# Fitting a helical minibinder to a YaeF/YiiX amidase

How does a small helical protein grip a patch of loops and strands? Such a surface mixes backbone groups, hydrophobic side chains and charges, all accustomed to water. A binder has to cover the greasy parts while compensating the polar groups for the water they lose.

The target here is a permuted papain-like amidase of the YaeF/YiiX, C92 family, possibly just one domain of it.

Target sequence: MLKNNIQAGCIIFQSLDHNDQFNDAVSRSGKNNLTLAIDNINHVGLYIGDDQVIEATQKYGVILRSLQTFLDAADSNLIATINDPSLIKPAIVRAKACLGLPYNFSFHPTGNGLYCSQLITHVFKTHQGQDYFQCYPMNFNDVDTQQILPYWVDYYKALQQAIPHGLVGSHPQQLLSQQHLFSSIISYNSCK

Starting binder, 63 residues: RPPNPFTYEELKEQREILMKVLEKLKKKLEENPEDDENRALAESIKEQLEDIEKDIEEYQRRQ

Co-folded model of the target and the binder:
Amino acid sequence: MLKNNIQAGCIIFQSLDHNDQFNDAVSRSGKNNLTLAIDNINHVGLYIGDDQVIEATQKYGVILRSLQTFLDAADSNLIATINDPSLIKPAIVRAKACLGLPYNFSFHPTGNGLYCSQLITHVFKTHQGQDYFQCYPMNFNDVDTQQILPYWVDYYKALQQAIPHGLVGSHPQQLLSQQHLFSSIISYNSCK
Amino acid sequence: RPPNPFTYEELKEQREILMKVLEKLKKKLEENPEDDENRALAESIKEQLEDIEKDIEEYQRRQ
């Protein structure tokens, strides 16, 4: 019943399993953007209709997934509808053009590929060609210590790159926090 | 390991997409061999194809 109300253009925010160190670190960095105590959001995808969700994944890049398989993979889902439905069809066209791109592991704005929320900011444009979602200076700090979360120190040491703290980017929790850009946000919880 | 969150059919579809993207990049690199960005992208796609092939083979082994 709830699935029948999910329309093309819906953005699906997820809390993925926090036993995974990467998912946990993403969730912890997202706490700098909390406005309410909602599930720790660490992933996002776009429903493009025809039982297909498009998402940027570490292992397979930008890939299509069935709606039910996508929803079942998360502990919780928030299904969001943007305020301007005229932006949806162009966003879906742009999203399909991203299929097969790799995951952007660096999170750098000029990095190769796309990370999960970067897919969303990339595809949703205003009619003037500007970003629909506001990006922000990325924050890799632990909320409690206000120092870079140790996971990210090790992560970027392995990449041999500087941590892009303060560079403009996005995070799924940060996108969700822009509540004025959504006309509807509905919970979907798996019975599992 | 935990079950693959993607179905066998989803992985096969993505493999086809990646092969087409890689083919297009190879043609672009023939025209402009010094395109470091497209070369890096092509290498990333090759790595994704290796990962997908392993998971597809795992599904096939369980048959």
């Amino acid at each position: 019943m709830l699935k029948n109300n999910i329309q093309a253009g819906c953005i699906i925010f997820q809390s993925l399993d926090h036993n995974d160190q990467f998912n946990d670190a993403v969730s912890r960095s997202g706490k700098n953007n909390l406005t309410l105590a909602i599930d720790n959001i660490n992933h996002v995808g776009l429903y493009i209709g025809d039982d297909q969700v498009i998402e940027a994944t570490q292992k397979y890049g930008v890939i299509l997934r069935s709606l039910q398989t996508f929803l079942d993979a998360a502990d919780s889902n928030l299904i969001a509808t943007i305020n301007d439905p005229s932006l949806i069809k162009p966003a879906i066209v742009r999203a399909k053009a991203c299929l097969g791109l790799p995951y952007n592991f660096s999170f750098h704005p000029t990095g190769n590929g796309l990370y999960c929320s970067q897919l969303i900011t990339h595809v949703f444009k205003t009619h003037q060609g500007q970003d629909y979602f506001q990006c922000y200076p990325m924050n890799f700090n632990d909320v409690d210590t206000q120092q870079i979360l140790p996971y990210w120190v090790d992560y970027y040491k392995a990449l041999q790159q500087a941590i892009p703290h303060g560079l403009v980017g996005s995070h799924p929790q940060q996108l969700l926090s822009q509540q004025h850009l959504f006309s509807s946000i509905i919970s979907y919880n798996s019975c599992k | 390991r935990p079950p693959n969150p993607f179905t066998y059919e989803e992985l096969k579809e993505q493999r086809e997409i990646l092969m087409k993207v890689l083919e297009k990049l190879k043609k672009k690199l023939e025209e402009n061999p010094e395109d470091d960005e497209n070369r890096a992208l092509a290498e990333s796609i090759k790595e994704q194809l290796e990962d997908i092939e392993k998971d597809i083979e795992e599904y096939q082994r369980r048959q």

All structures and binding changes below are computational predictions, not experimental observations. Each candidate is made from the best design so far, the baseline, and compared with it. Replacements are always in the binder, which has an opening loop and two helices.

## Along the target's strands and loops

The first candidate combines p.Thr7Asp, p.Glu10Leu, p.Leu11Ile and p.Asp51Glu, and scores far below the starting design. Originally, the binder's loop residue Thr7 grazes target Thr69, while Glu10 in helix 1 rests against target Arg65 and hydrogen-bonds to the Ser66 backbone. Binder Leu11 and Asp51 meet target Tyr60 and Lys59, respectively. The candidate cannot be placed reliably, and the loss cannot be divided among its replacements.

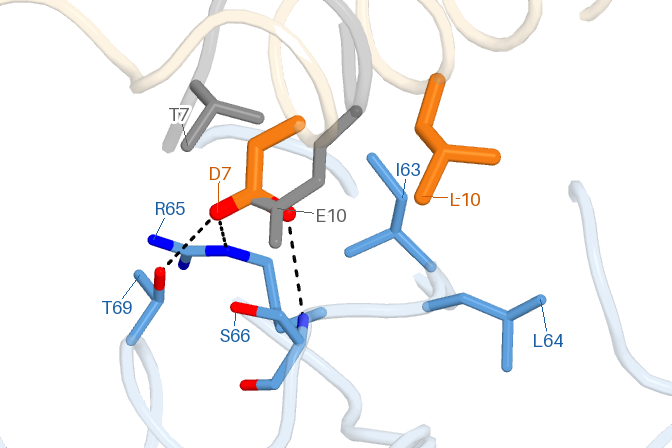
Replacements p.Glu10Leu and p.Thr7Asp near target Arg65, Ser66 and Thr69, with old side chains gray, new ones orange and target residues blue. Dashes in these pictures mark polar contacts in a single prediction; the text counts only contacts that most of the models share.

In helix 1, p.Leu18Phe brings a large predicted loss. The leucine lies against target Gly100, where the lack of a side chain lets a partner approach the backbone. Phenylalanine is also hydrophobic, but its rigid ring may not fit among the present neighbors. No dependable complex emerges to check that idea.

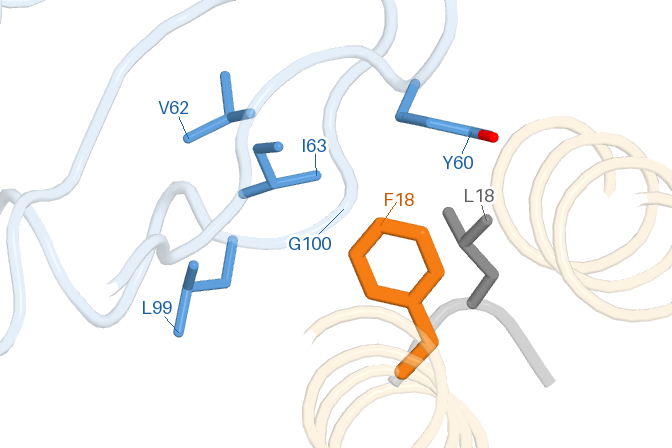
Replacement p.Leu18Phe beside target Ile63, Leu99 and Gly100.

With p.Leu41Asp in helix 2, predicted binding is far weaker. Leucine covers target Leu101 and Pro102, whereas the aspartate variant has no settled position. A short, charged side chain is probably a poor partner for these nonpolar residues, since a carboxylate is costly to take out of water.

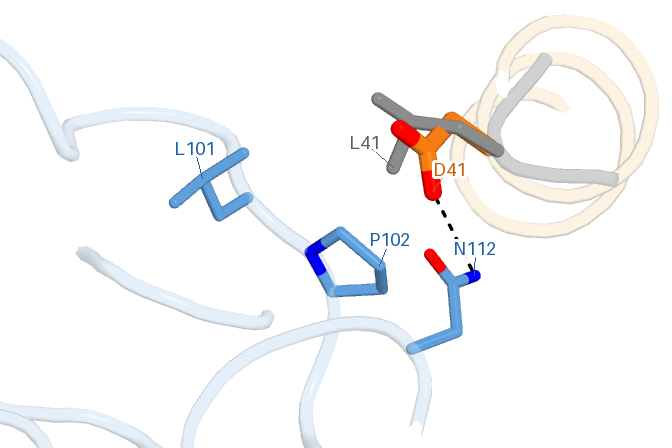
Replacement p.Leu41Asp with target Leu101, Pro102 and Asn112.

Farther along helix 2, p.Gln48Arg underperforms badly in silico. The glutamine hydrogen-bonds to the backbone of target Gly61 and Gly100, bridging two loops, and leans on Pro102. Arginine can donate hydrogen bonds too, but its length and charge may not suit this space. Its placement is uncertain.

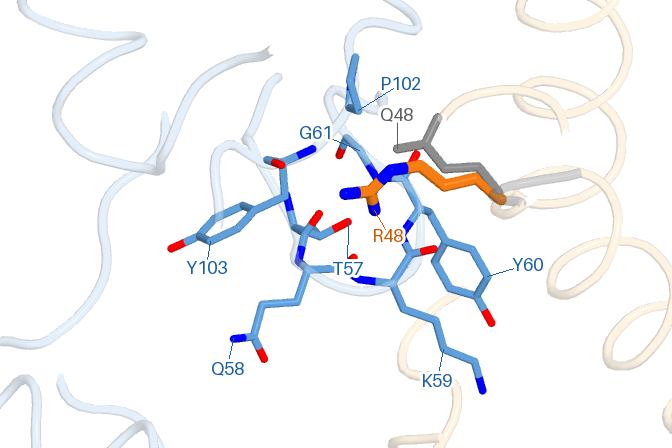
Replacement p.Gln48Arg, overlaid on the earlier design's pose, near target Tyr60, Gly61 and Pro102.

On its own, p.Glu10Leu scores far below the baseline. Leucine cannot reproduce the glutamate's hydrogen bond to the target Ser66 backbone, and it removes a negative charge beside Arg65. The bound arrangement is unresolved, but this replacement could by itself account for the first candidate's loss.

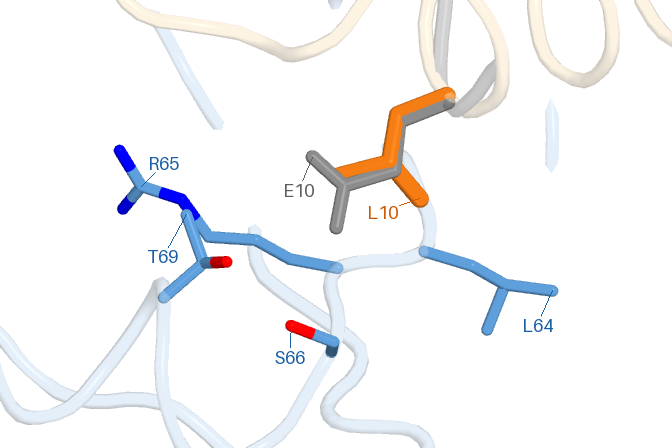
Replacement p.Glu10Leu on the earlier design's pose, with target Arg65, Ser66 and Thr69.

One helical turn along, p.Gln14Tyr gives a large predicted loss. The glutamine's amide hydrogen-bonds to the backbone of target Tyr60 and Val62, and the side chain touches Ile63. A bulky phenol probably cannot follow that backbone as closely, although there is no trustworthy geometry for the variant.

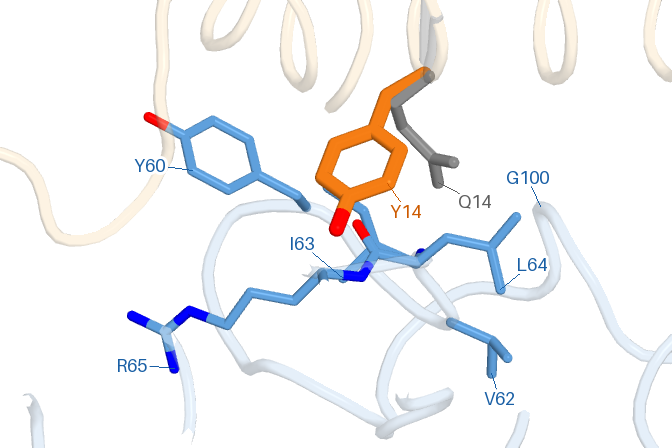
Replacement p.Gln14Tyr, superimposed on the earlier design's pose, beside target Tyr60, Val62 and Ile63.

Together, p.Ile17Leu, p.Ile45Val, p.Ile52Ser and p.Asp55Asn make predicted binding much weaker. In the baseline, the three isoleucines respectively meet target Leu99, brush Gly100 and lie against Tyr60. Binder Asp55 forms a salt bridge with target Lys59 and a hydrogen bond to Tyr60. Losing that charge or the hydrophobic cover on Tyr60 could matter, but the causes are entangled and the binding mode is unclear.

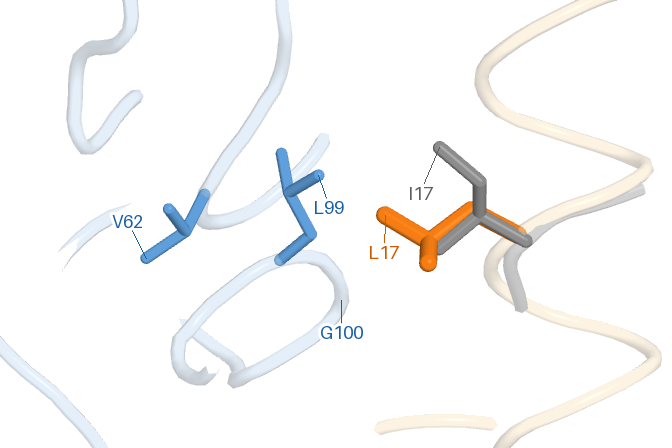
Replacement p.Ile17Leu on the earlier design's pose, near target Val62, Leu99 and Gly100.

The single replacement p.Asp55Tyr also scores far below the baseline. Tyrosine has no negative charge to offer target Lys59, and its hydroxyl reaches well beyond where aspartate meets Tyr60. Disruption of this polar pairing is a plausible cause, though the new complex is poorly defined.

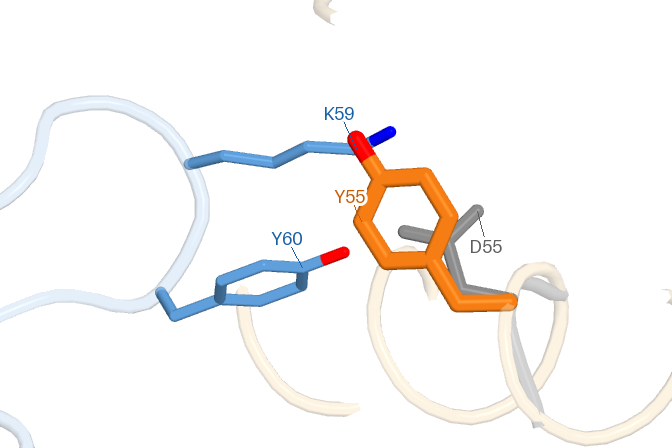
Replacement p.Asp55Tyr, overlaid on the earlier design's pose, with target Lys59 and Tyr60.

## Around the target's Gly100 loop

In the middle of helix 2, p.Ile45Ser yields a predicted gain and becomes the baseline. Both isoleucine and serine only skim target Gly100, so their contacts do not explain the result. Removing a side chain that branches close to the backbone might let the helix settle differently.

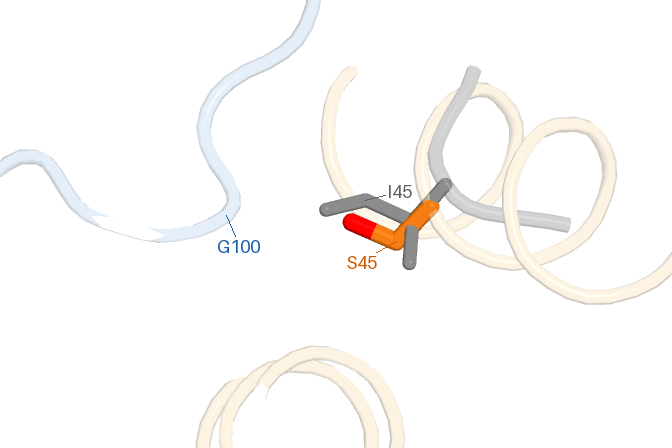
Replacement p.Ile45Ser opposite target Gly100.

A candidate with p.Gln14Asn, p.Leu18Phe, p.Leu41Tyr and p.Gln48Glu outperforms this new baseline in silico, and all four replacements carry forward. Binder Asn14 keeps the contact with target Ile63 and adds Leu64, shifting its backbone hydrogen bonding from Tyr60 and Val62 to Leu64. Binder Phe18 reaches target Ile63 as well as Gly100.

In helix 2, Leu41, which by now touches target Pro102 and Asn112, gives way to a tyrosine that covers Gly100 and Leu101 and hydrogen-bonds to the backbone of Ala97 and Leu99. A ring tipped with a hydroxyl suits this mix of nonpolar surface and accessible backbone. Binder position 48 trades a hydrogen bond to the target Tyr60 backbone and contact with Pro102 for packing against Tyr60 and Gly100.

Elsewhere, binder Glu10 gains a hydrogen bond to target Thr69, and binder Ser45 bonds to the Gly100 backbone. Binder Ile17 and Asp55 lose packing with target Leu99 and Tyr60, respectively. No single replacement can take the credit, but p.Leu18Phe, so costly alone, is accommodated in this setting.

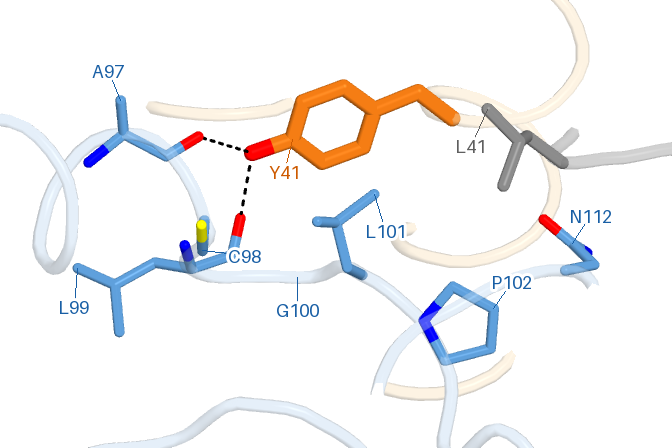
Replacement p.Leu41Tyr alongside target Ala97, Leu99, Gly100 and Leu101.

With p.Ser44Gly, predicted binding is about unchanged, and the baseline keeps its serine. That residue hydrogen-bonds to the target Gly100 backbone and rests on Pro102, while glycine only grazes Pro102 and Asn112. Meanwhile, the backbone of binder Ala40 bonds to target Asn112, and binder Glu48 reaches Gly61 and Pro102, though binder Glu10 loses its packing with Arg65. These shifts may roughly cancel.

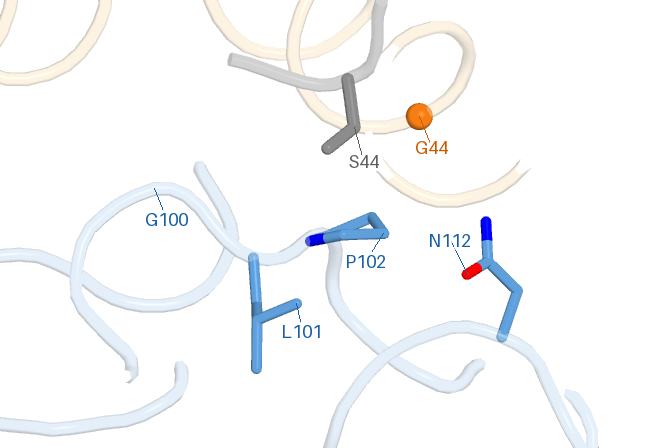
Replacement p.Ser44Gly near target Gly100, Pro102 and Asn112.

## Between target Tyr60 and Gly100

Combining p.Leu11Phe, p.Phe18Leu, p.Glu48Ser and p.Ile52Glu produces a large predicted loss. Baseline residues Leu11, Glu48 and Ile52 all touch target Tyr60, while Phe18 spans Ile63 and Gly100. The candidate enlarges one of Tyr60's partners, shortens another and puts a charge on the third. Any of these, or the missing ring at binder position 18, could be responsible, and no reliable placement is available to help decide.

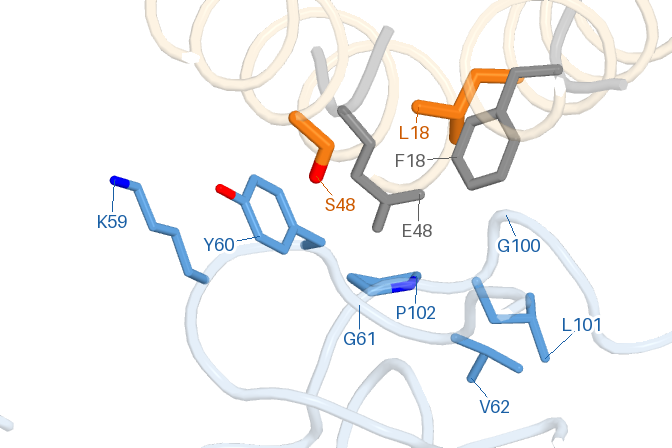
Replacements p.Glu48Ser and p.Phe18Leu with target Tyr60, Gly61, Gly100 and Pro102.

In helix 2, p.Asp51Ile scores far below the baseline. Aspartate here lies against target Tyr60, and isoleucine touches both Tyr60 and Lys59. Binder Ile17 and Asp55 even regain their packing with target Leu99 and Tyr60. The contacts therefore do not explain the loss, although removing a negative charge near Lys59 might.

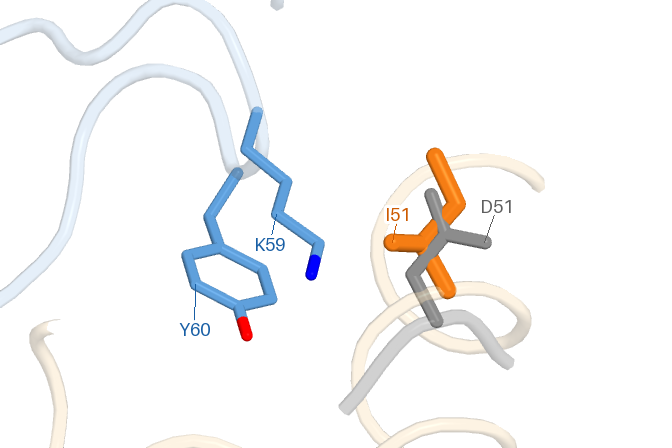
Replacement p.Asp51Ile beside target Lys59 and Tyr60.

Predicted binding is stronger with p.Ser45Leu, which joins the baseline. Serine's hydrogen bond to the target Gly100 backbone is exchanged for nonpolar contact with the same residue, and binder Phe18 now reaches target Leu99. Why might serine beat isoleucine, yet yield to leucine? Leucine branches farther from the backbone than isoleucine and sits more comfortably in a helix, so shape may matter more than size. The neighbors have also changed since the earlier comparison.

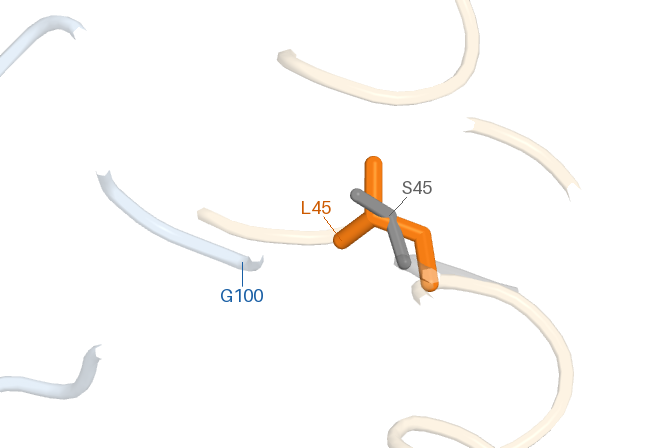
Replacement p.Ser45Leu facing target Gly100.

The set p.Ile17Met, p.Glu48Thr, p.Ile52Leu and p.Asp55Asn underperforms heavily in silico. Binder Ile17 makes only glancing contact with target Leu64 and Leu99, but the other three positions all engage Tyr60. Threonine has less reach than glutamate, and asparagine cannot keep the salt bridge to target Lys59. These are possible causes only, as the variant finds no well-defined position.

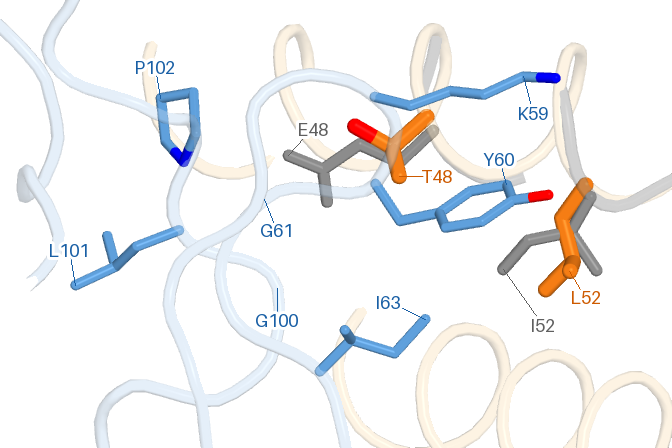
Replacements p.Glu48Thr and p.Ile52Leu on the earlier design's pose, near target Tyr60, Ile63 and Gly100.

Alone, p.Glu48Asp causes a large predicted loss. Glutamate sits against target Tyr60 and Gly100, whereas aspartate only brushes these residues, Gly61 and Leu101. The charge is the same and the side chain is just one methylene shorter, which suggests that reach matters here.

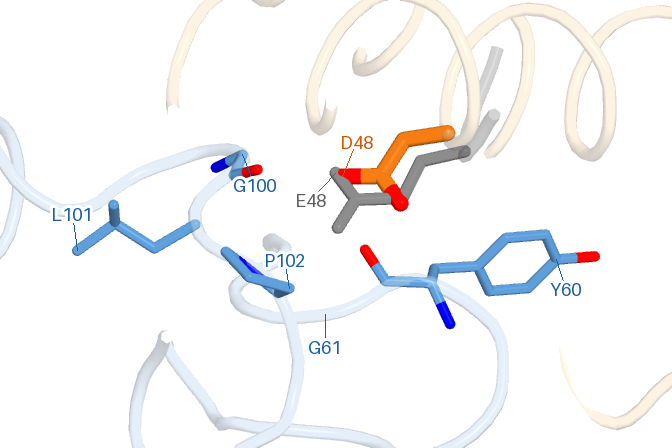
Replacement p.Glu48Asp among target Tyr60, Gly61, Gly100 and Leu101.

## Helix 1 and the target's strands

A candidate carrying p.Leu11Thr, p.Glu13Arg, p.Asn14Asp and p.Val21Leu scores far below the baseline. The original residues respectively touch target Tyr60, hydrogen-bond to Gln52, bond to the Leu64 backbone and graze Leu99. Threonine offers less hydrophobic surface, arginine reverses a charge, and aspartate lacks asparagine's side-chain hydrogen-bond donor. Without a credible bound structure or separate tests, their contributions remain unknown.

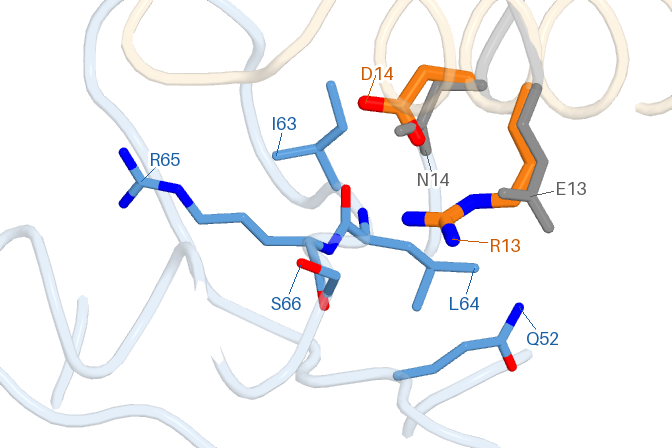
Replacements p.Asn14Asp and p.Glu13Arg, overlaid on the earlier design's pose, with target Gln52, Ile63 and Leu64.

## The whole interface

The best design carries p.Gln14Asn, p.Leu18Phe, p.Leu41Tyr, p.Ile45Leu (by way of serine) and p.Gln48Glu. Its predicted binding is far stronger than the starting design's, and its interface is modelled with confidence.

Final sequence: RPPNPFTYEELKENREIFMKVLEKLKKKLEENPEDDENRAYAESLKEELEDIEKDIEEYQRRQ

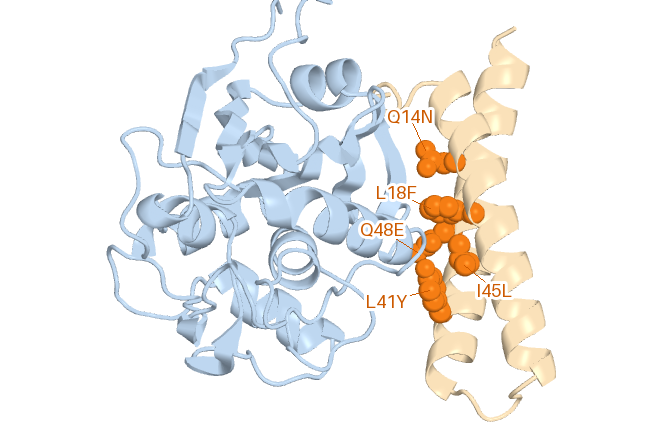
The final complex, with the target pale blue, the binder pale orange and side chains that differ from the start as orange spheres.

At the target's Gly100 loop, the predictions favor broad side chains that cover the backbone: binder Phe18, Leu45 and Tyr41, the last also supplying hydrogen bonds. The two rings are favored as part of a set with Asn14 and Glu48, and position 48 appears to need enough length to meet both target Tyr60 and Gly100.

Around target Tyr60, the favored design places hydrophobic Phe6, Leu11 and Ile52, with acidic Asp51 and Asp55 near target Lys59. Along the target's strands, it uses polar side chains able to bond to backbone, notably Glu10 and a compact amide at position 14.

The predictions argue against hydrophobic or aromatic substitutes for the acids at binder positions 10, 51 and 55. In the settings tried, they also disfavor aspartate at 41, tyrosine at 14, arginine or aspartate at 48, and a ring at 18 without changes to its neighbors.